# A nanobody against a Comamonas thioredoxin family protein

The starting design was a 117-residue nanobody, and it had no well-defined position on its target, a thioredoxin family protein from Comamonas. Every structure and outcome here came from computation, and none from an experiment.

Target sequence: MSMGTRPGTTLWQPITDCADLQTRLPSAPTALVLWGGTHCGVCQAIAPRLAAMAAEHFPQLPLLYVDCQATPAACAQYGVFTLPVLRLYVNGHSALEYARAFGVAQVQQEVAAVLARLAALED

Starting nanobody: QVQLVESGGGLVQAGGSLRLSCAASGITLSDYGNAWYRQDPGKQRALVARILSDGNIYYDDSVKGRFTISRDNAKNTVHLQMNSLKPEDTAVYYCNAFLVDELRGYWGQGTQVTVSS

The two are predicted to dock like this:
């Protein structure tokens, strides 16, 4: 079953090449990246909940998914040693990071705060 | 007071070159991610090139192989070398400095680049 992958910025887009990730992060103003894996039950449980939250609250935020078993270079290059890891990138730099245990409500609140501050800078 | 001042824009024939410069005061550019953006009339600013604080560089596909971003830490400047210019490169170019740890960014006033055919 597909993890809700559809064309667009509000569904998880799979990253299958580390070079693609290295290009996309500095080119996007913001991006939310989830590192997970097929054999990570916590990753499989939280991914659809994060996508639903982001579709409702942050429809323009790109959602990128890295399967560390399928694309191990994308995890090693970004220092991801345990799963899950979730990061919000801003202009190619990590602004928020969550590892192992975190809640969707916490992520929503903190991402919203960062995006609001970025919007205020654009006046 | 932080100030970014762009220079080096102007009118140039297609196929020509320009070198844009951005001089910073009040901050040390190497502590920031630095970028050049362009703005077409009625549009939002679009990323042209970025040099991250760790030295990684990104170029928009439309300028790869033609433009080069660089930083001169001794002079506290960032540059955009623009070669093989096309009429489509006509825009106002802005220098940007962004520090993710503080979510703080600065913009210059912009410099006009006009490429005639």
């Amino acid at each position: 079953m597909s993890m809700g992958t559809r064309p667009g910025t509000t569904l998880w887009q799979p990253i299958t090449d580390c070079a693609d990730l290295q290009t996309r992060l500095p080119s996007a103003p913001t991006a939310l990246v989830l590192w997970g894996g097929t054999h990570c039950g916590v990753c499989q449980a939280i991914a659809p909940r994060l996508a639903a939250m982001a579709a409702e609250h942050f429809p323009q935020l790109p959602l990128l998914y890295v399967d560390c078993q399928a694309t191990p270079a994308a995890c090693a290059q970004y220092g991801v040693f345990t799963l899950p890891v979730l990061r919000l990138y801003v202009n190619g730099h990590s602004a928020l990071e969550y590892a192992r245990a975190f809640g969707v409500a916490q992520v929503q609140q903190e991402v919203a705060a960062v995006l609001a501050r970025l919007a205020a800078l654009e006046d | 007071q932080v100030q970014l001042v762009e220079s080096g824009g102007g009118l140039v024939q297609a196929g020509g070159s320009l070198r844009l410069s951005c001089a910073a005061s009040g901050i040390t550019l190497s502590d920031y991610g630095n970028a050049w953006y362009r703005q077409d009339p009625g549009k939002q600013r679009a990323l042209v090139a970025r040099i991250l604080s760790d030295g990684n560089i990104y170029y928009d596909d439309s300028v790869k192989g033609r433009f080069t971003i660089s930083r001169d830490n001794a002079k506290n400047t960032v540059h955009l070398q623009m070669n093989s210019l096309k009429p489509e490169d006509t825009a106002v170019y802005y220098c940007n400095a962004f520090l993710v740890d503080e979510l703080r960014g600065y913009w210059g006033q912009g410099t006009q680049v006009t490429v005639s055919s």

Residues are numbered sequentially along each chain, without an antibody numbering scheme. Each variant was built from, and compared with, the best design so far, called the incumbent.

## Across the binding loops

The first variant put leucine in place of the binder's Tyr58, a CDR2 residue with no assignable partner at that stage. It was predicted to lose affinity and was dropped. Neither design docked convincingly, so contacts could not explain the difference.

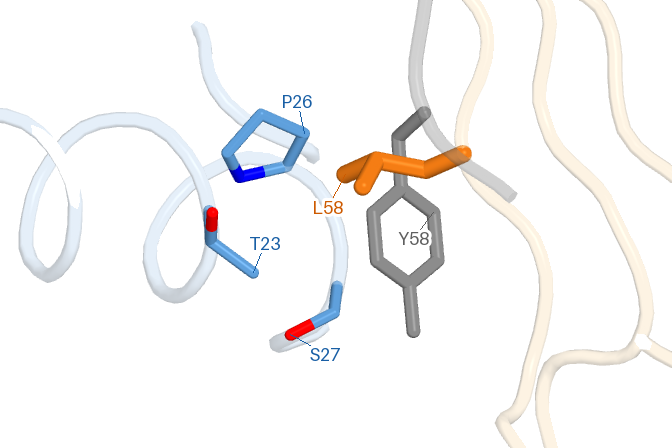
Leucine in place of Tyr58 near target Thr23, Pro26 and Ser27, with the old side chain gray, the new one orange and target residues blue. Here and below, any dashes link polar atoms that lie close in one sampled model; the text goes by what most predictions agree on, which may be fewer bonds.

Next came tyrosine in place of Phe98, in CDR3, which also had no established contacts. Predicted recognition was poorer than in the incumbent. The binder remained unplaced, leaving the cause unclear.

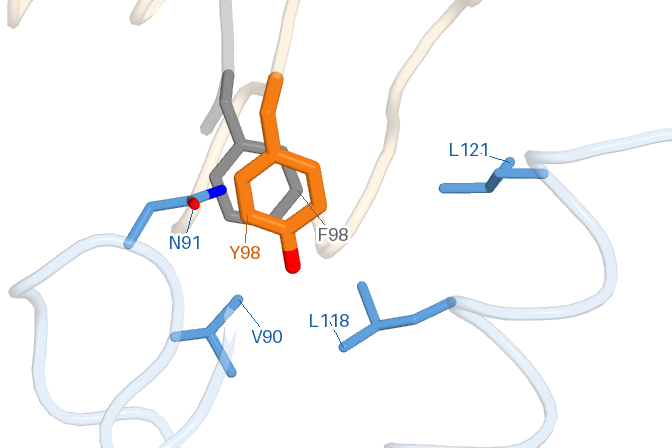
Tyrosine in place of Phe98, with target Val90, Asn91, Leu118 and Leu121.

One variant combined isoleucine in place of Thr28 (CDR1), isoleucine in place of Asn56 (CDR2) and serine in place of Gly105 (CDR3), none of which had a known partner. Together they stabilized the modelled complex, and all three were carried forward. The binder now sat in a defined position, with Ile56 grazing the target's Pro26, Ser105 grazing its Leu121, and Ile28 making no consistent contact. Such light touches suggested an effect on loop shape, although no single swap could be credited.

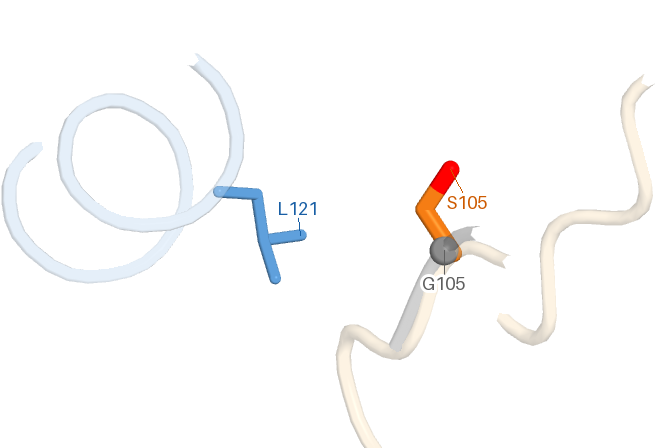
Serine in place of Gly105, with target Leu121.

## CDR3 and position 58

Glutamate in place of Ser105 altered that light touch on the target's Leu121. This was a large loss for predicted binding. The docked arrangement disappeared, perhaps because a longer, charged side chain suited the neighbouring leucine poorly.

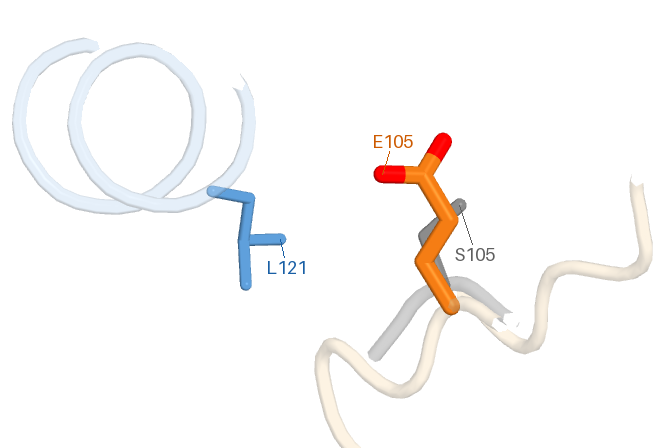
Glutamate in place of Ser105, with target Leu121.

The binder's Val100 lay against His93 and Ala95 on a target strand. With leucine in its place, binding was expected to weaken sharply. No reliable placement remained. Both residues are hydrophobic, so the likely problem was shape: leucine reaches farther and branches farther from the backbone.

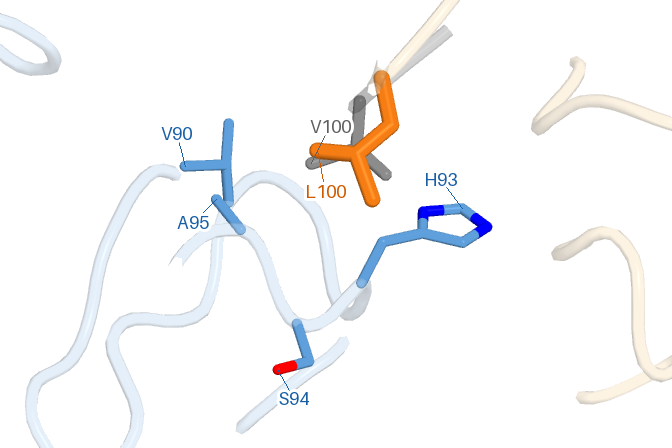
Leucine in place of Val100, with target Val90, His93, Ser94 and Ala95.

Arginine in place of Tyr58 removed a ring that now rested on the target's Thr23, Pro26 and Ser27, a helical stretch. The variant lost much of its predicted affinity and no longer docked clearly. Aromatic rings stack well on proline, and a flexible, charged chain was probably a poor substitute.

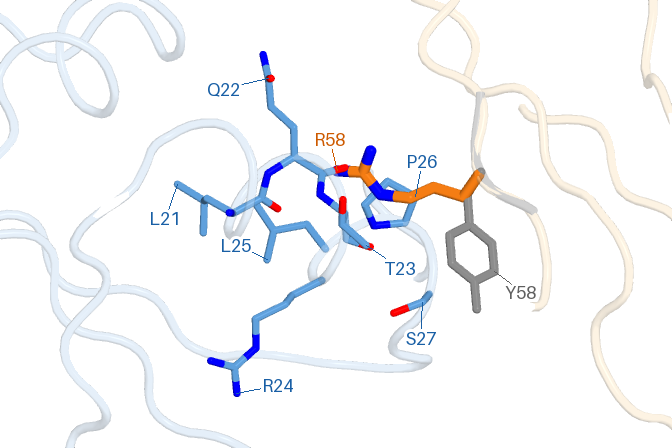
Arginine in place of Tyr58, overlaid on the earlier pose, with target residues including Thr23, Pro26 and Ser27.

Glutamate in place of Phe98 changed the residue nestled against the target's Val90, Asn91 and Leu118. Computed recognition was far poorer than in the incumbent, and the binder's position became uncertain. A carboxylate there would probably have shed water without finding a compensating charge.

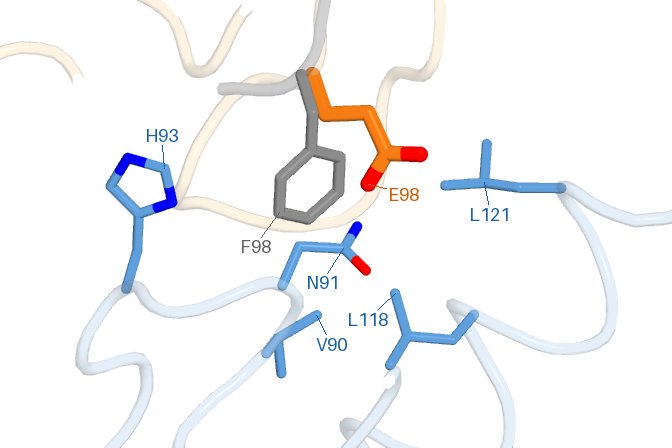
Glutamate in place of Phe98, overlaid on the earlier pose, with target Val90, Asn91, His93, Leu118 and Leu121.

Tyrosine in place of Phe98 was then tried on this incumbent, at the same patch of Val90, Asn91 and Leu118. It strongly destabilized the modelled complex, leaving no dependable contacts. Tyrosine adds only a hydroxyl, which suggested that the site lacked either room or a hydrogen-bond partner for it.

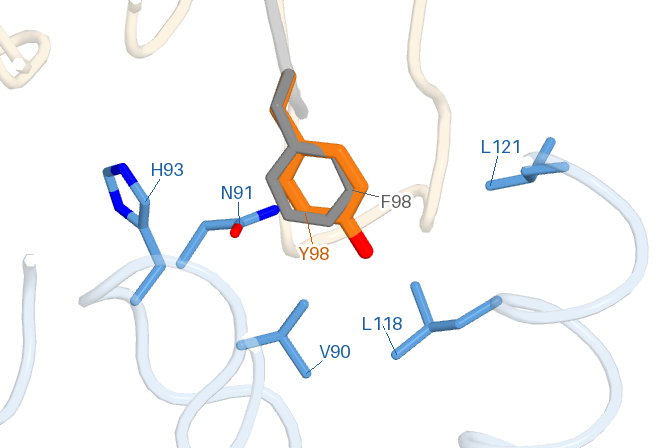
Tyrosine in place of Phe98, with target Val90, Asn91, His93, Leu118 and Leu121.

## CDR2 and the surrounding contacts

Threonine in place of Ser53 added a methyl group to a CDR2 residue that only brushed the target's His93. The swap was a gain for predicted binding and joined the incumbent. Thr53 lay against His93 and made a backbone hydrogen bond to it. Branching at the beta carbon may have both added contact and steadied the backbone.

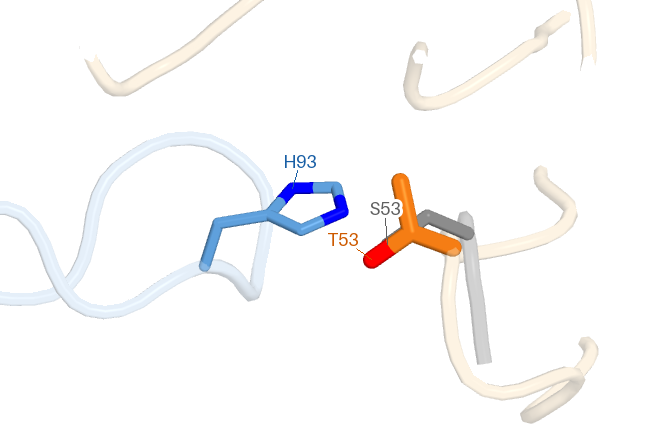
Threonine in place of Ser53, with target His93.

Glutamine in place of Tyr58 offered a neutral amide to the target's Thr23, Pro26 and Ser27. Binding was expected to weaken greatly, and the binder lost its defined seat. Since glutamine is uncharged, the missing ring seemed a better explanation at this position than charge alone.

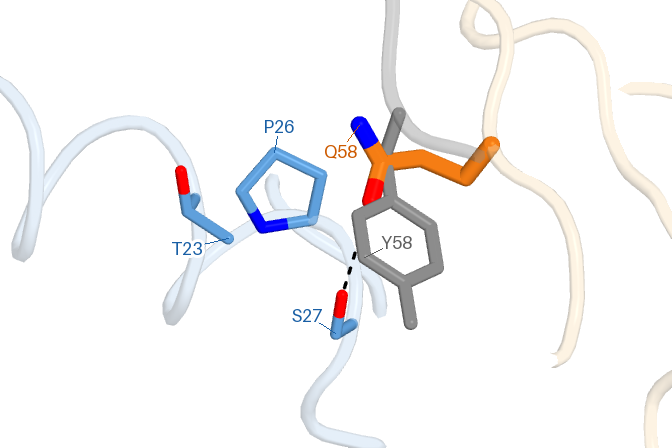
Glutamine in place of Tyr58, with target Thr23, Pro26 and Ser27.

Glutamate in place of Tyr58 presented an acid to the same three residues. This variant also suffered a steep fall in predicted affinity and could not be placed reliably. Basic, neutral and acidic replacements had now fared alike, again pointing to the ring.

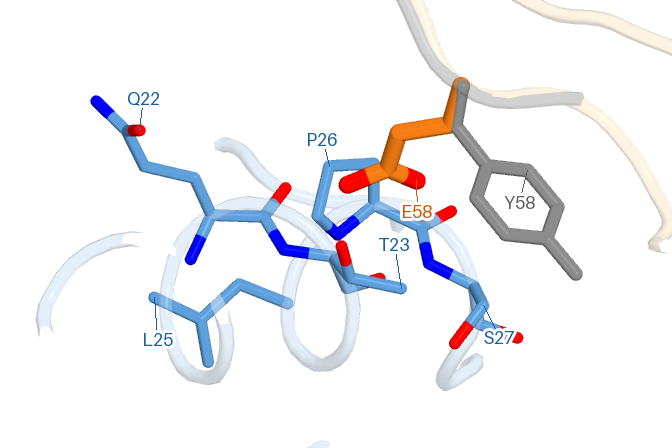
Glutamate in place of Tyr58, overlaid on the earlier pose, with target residues including Thr23, Pro26 and Ser27.

Another variant carried aspartate in place of Arg50, asparagine in place of Tyr58 and lysine in place of Glu102. Arg50, in CDR2, had lain against the target's Pro26 and Asn91, hydrogen-bonding to the backbone of the former and to the latter. Tyr58 had covered its helical patch, and Glu102, in CDR3, had made a backbone hydrogen bond to the target's Arg117. Modelled recognition was far poorer than in the incumbent, with no settled interface. Losing the ring might have sufficed, but the two charge reversals could not be judged separately.

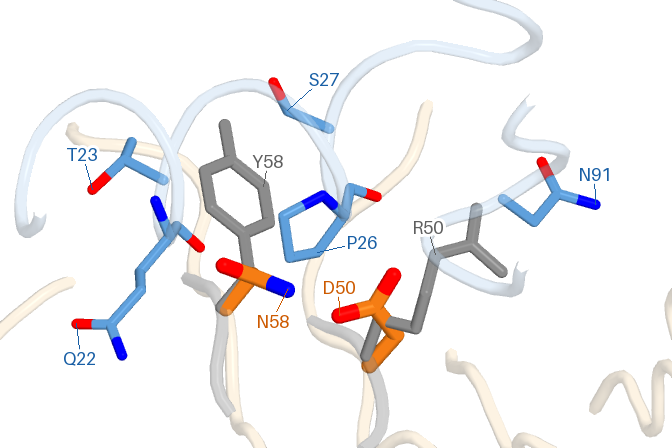
Aspartate in place of Arg50 and asparagine in place of Tyr58, overlaid on the earlier pose, with target Gln22, Thr23, Pro26, Ser27 and Asn91.

Serine in place of Phe98 put a small polar group where the ring had met the target's Val90, Asn91 and Leu118. It severely destabilized the predicted complex, and docking became indeterminate. Serine probably left the hydrophobic patch uncovered.

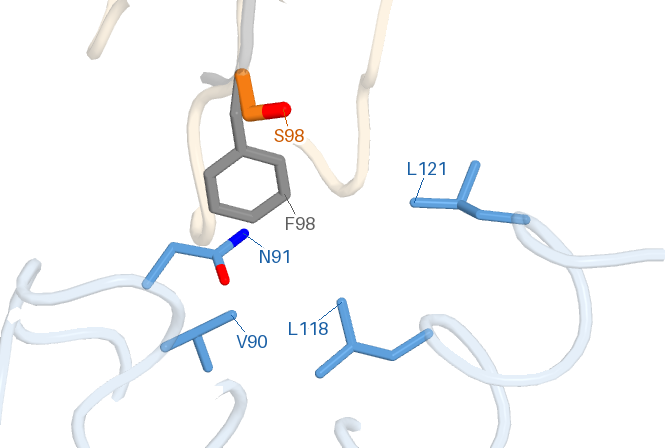
Serine in place of Phe98, overlaid on the earlier pose, with target Val90, Asn91, Leu118 and Leu121.

Leucine in place of Gly33 (CDR1) came with isoleucine in place of Leu52 (CDR2) and arginine in place of Val100. On the target, Gly33 had skimmed His93, Leu52 had contacted Pro26, Gly92 and His93, and Val100 had met His93 and Ala95. The combination was a heavy loss for computed binding and gave no trustworthy arrangement. Crowding around His93 was plausible, though no swap was isolated.

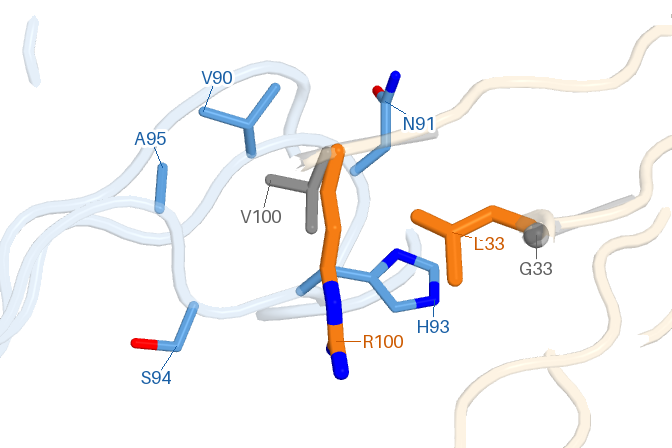
Arginine in place of Val100 and leucine in place of Gly33, overlaid on the earlier pose, with target residues including His93 and Ala95.

The next variant had leucine in place of Arg50, isoleucine in place of Leu103 and tyrosine in place of Ser105. Arg50 had bridged the target's Pro26 and Asn91, while CDR3's Leu103 had leaned on Val114 and Arg117 of a target helix and Ser105 had grazed Leu121. Binding was expected to weaken drastically, and no clear complex formed. Leucine could not supply arginine's side-chain hydrogen bonds, but altered packing on the helix might have mattered as much.

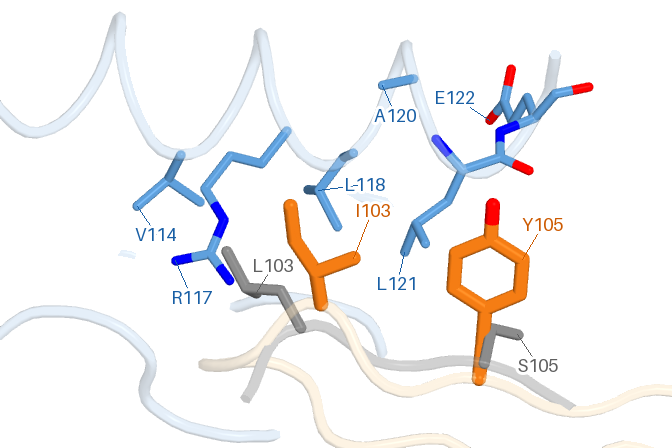
Isoleucine in place of Leu103 and tyrosine in place of Ser105, overlaid on the earlier pose, with target residues including Val114, Arg117 and Leu121.

## Around the target's His93

Isoleucine in place of Thr53 changed the residue that lay against the target's His93 and bonded to it through the backbone. The variant kept about the same predicted affinity, so the incumbent retained threonine. Ile53 preserved both interactions, suggesting that the shared beta branch mattered more than the hydroxyl.

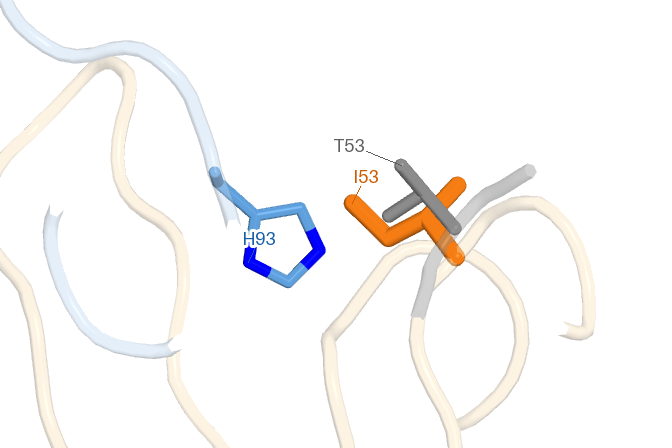
Isoleucine in place of Thr53, with target His93.

Valine in place of Leu52 shortened the side chain facing the target's Pro26, Gly92 and His93. Predicted recognition improved over the incumbent, and the swap was kept. Val52 touched the same residues, so the contacts did not explain the gain. A more compact side chain may simply have fitted with less strain.

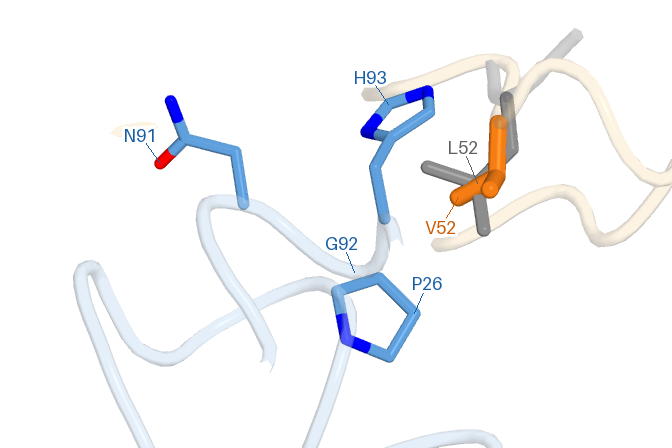
Valine in place of Leu52, with target Pro26, Asn91, Gly92 and His93.

A CDR3 variant joined leucine in place of Val100, aspartate in place of Glu102 and tyrosine in place of Leu103. The old residues had met the target's His93 and Ala95, its Arg117, and its Val114 and Arg117, respectively. The swaps greatly destabilized the modelled complex, leaving the binder unplaced. Leu100 had been damaging by itself, so little could be inferred about the other two.

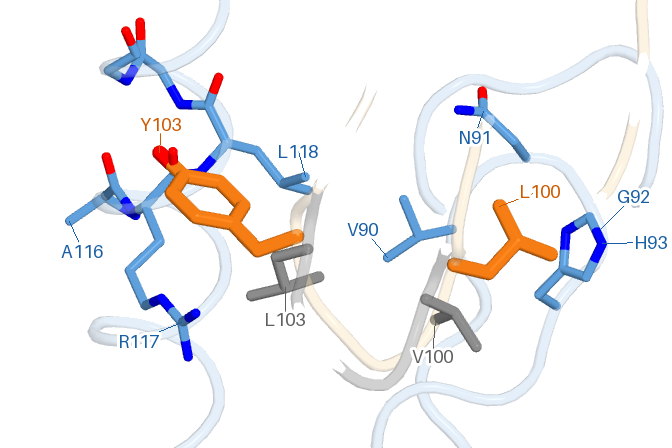
Tyrosine in place of Leu103 and leucine in place of Val100, overlaid on the earlier pose, with target residues including Val90, His93 and Arg117.

## The whole interface

The best design was the Val52 variant, which differed from the start by Ile28, Val52, Thr53, Ile56 and Ser105. It was predicted to bind far better than the starting design, through a well-defined interface. In its model, Ile56 rested against the target's Tyr78, and Thr53 hydrogen-bonded to His93 beyond its backbone link.

Final nanobody: QVQLVESGGGLVQAGGSLRLSCAASGIILSDYGNAWYRQDPGKQRALVARIVTDGIIYYDDSVKGRFTISRDNAKNTVHLQMNSLKPEDTAVYYCNAFLVDELRSYWGQGTQVTVSS

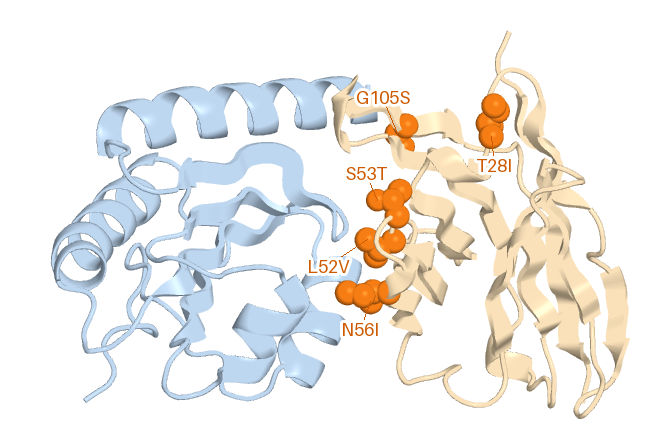
The final complex, with the target pale blue, the binder pale orange and the side chains that differ from the start as orange spheres.

The predictions favored a binder that covered the target's Pro26 region, its turn and strand from Val90 to Ala95, and its helix from Val114 to Leu121. Two binder rings appeared central: tyrosine at 58 over Pro26, and phenylalanine at 98 against Val90 and Leu118. Around His93, the models preferred beta-branched side chains, with valine at 52 and 100 and threonine or isoleucine at 53. Arg50 and the backbone at 102 supplied hydrogen bonds, and Leu103 provided hydrophobic contact with the helix, although these positions were never varied alone.

The swaps to avoid, by the same predictions, were non-aromatic residues at 58, a hydroxyl or a polar replacement at 98, a longer side chain at 100 and glutamate at 105. Close fit seemed to count for more than added bulk or charge.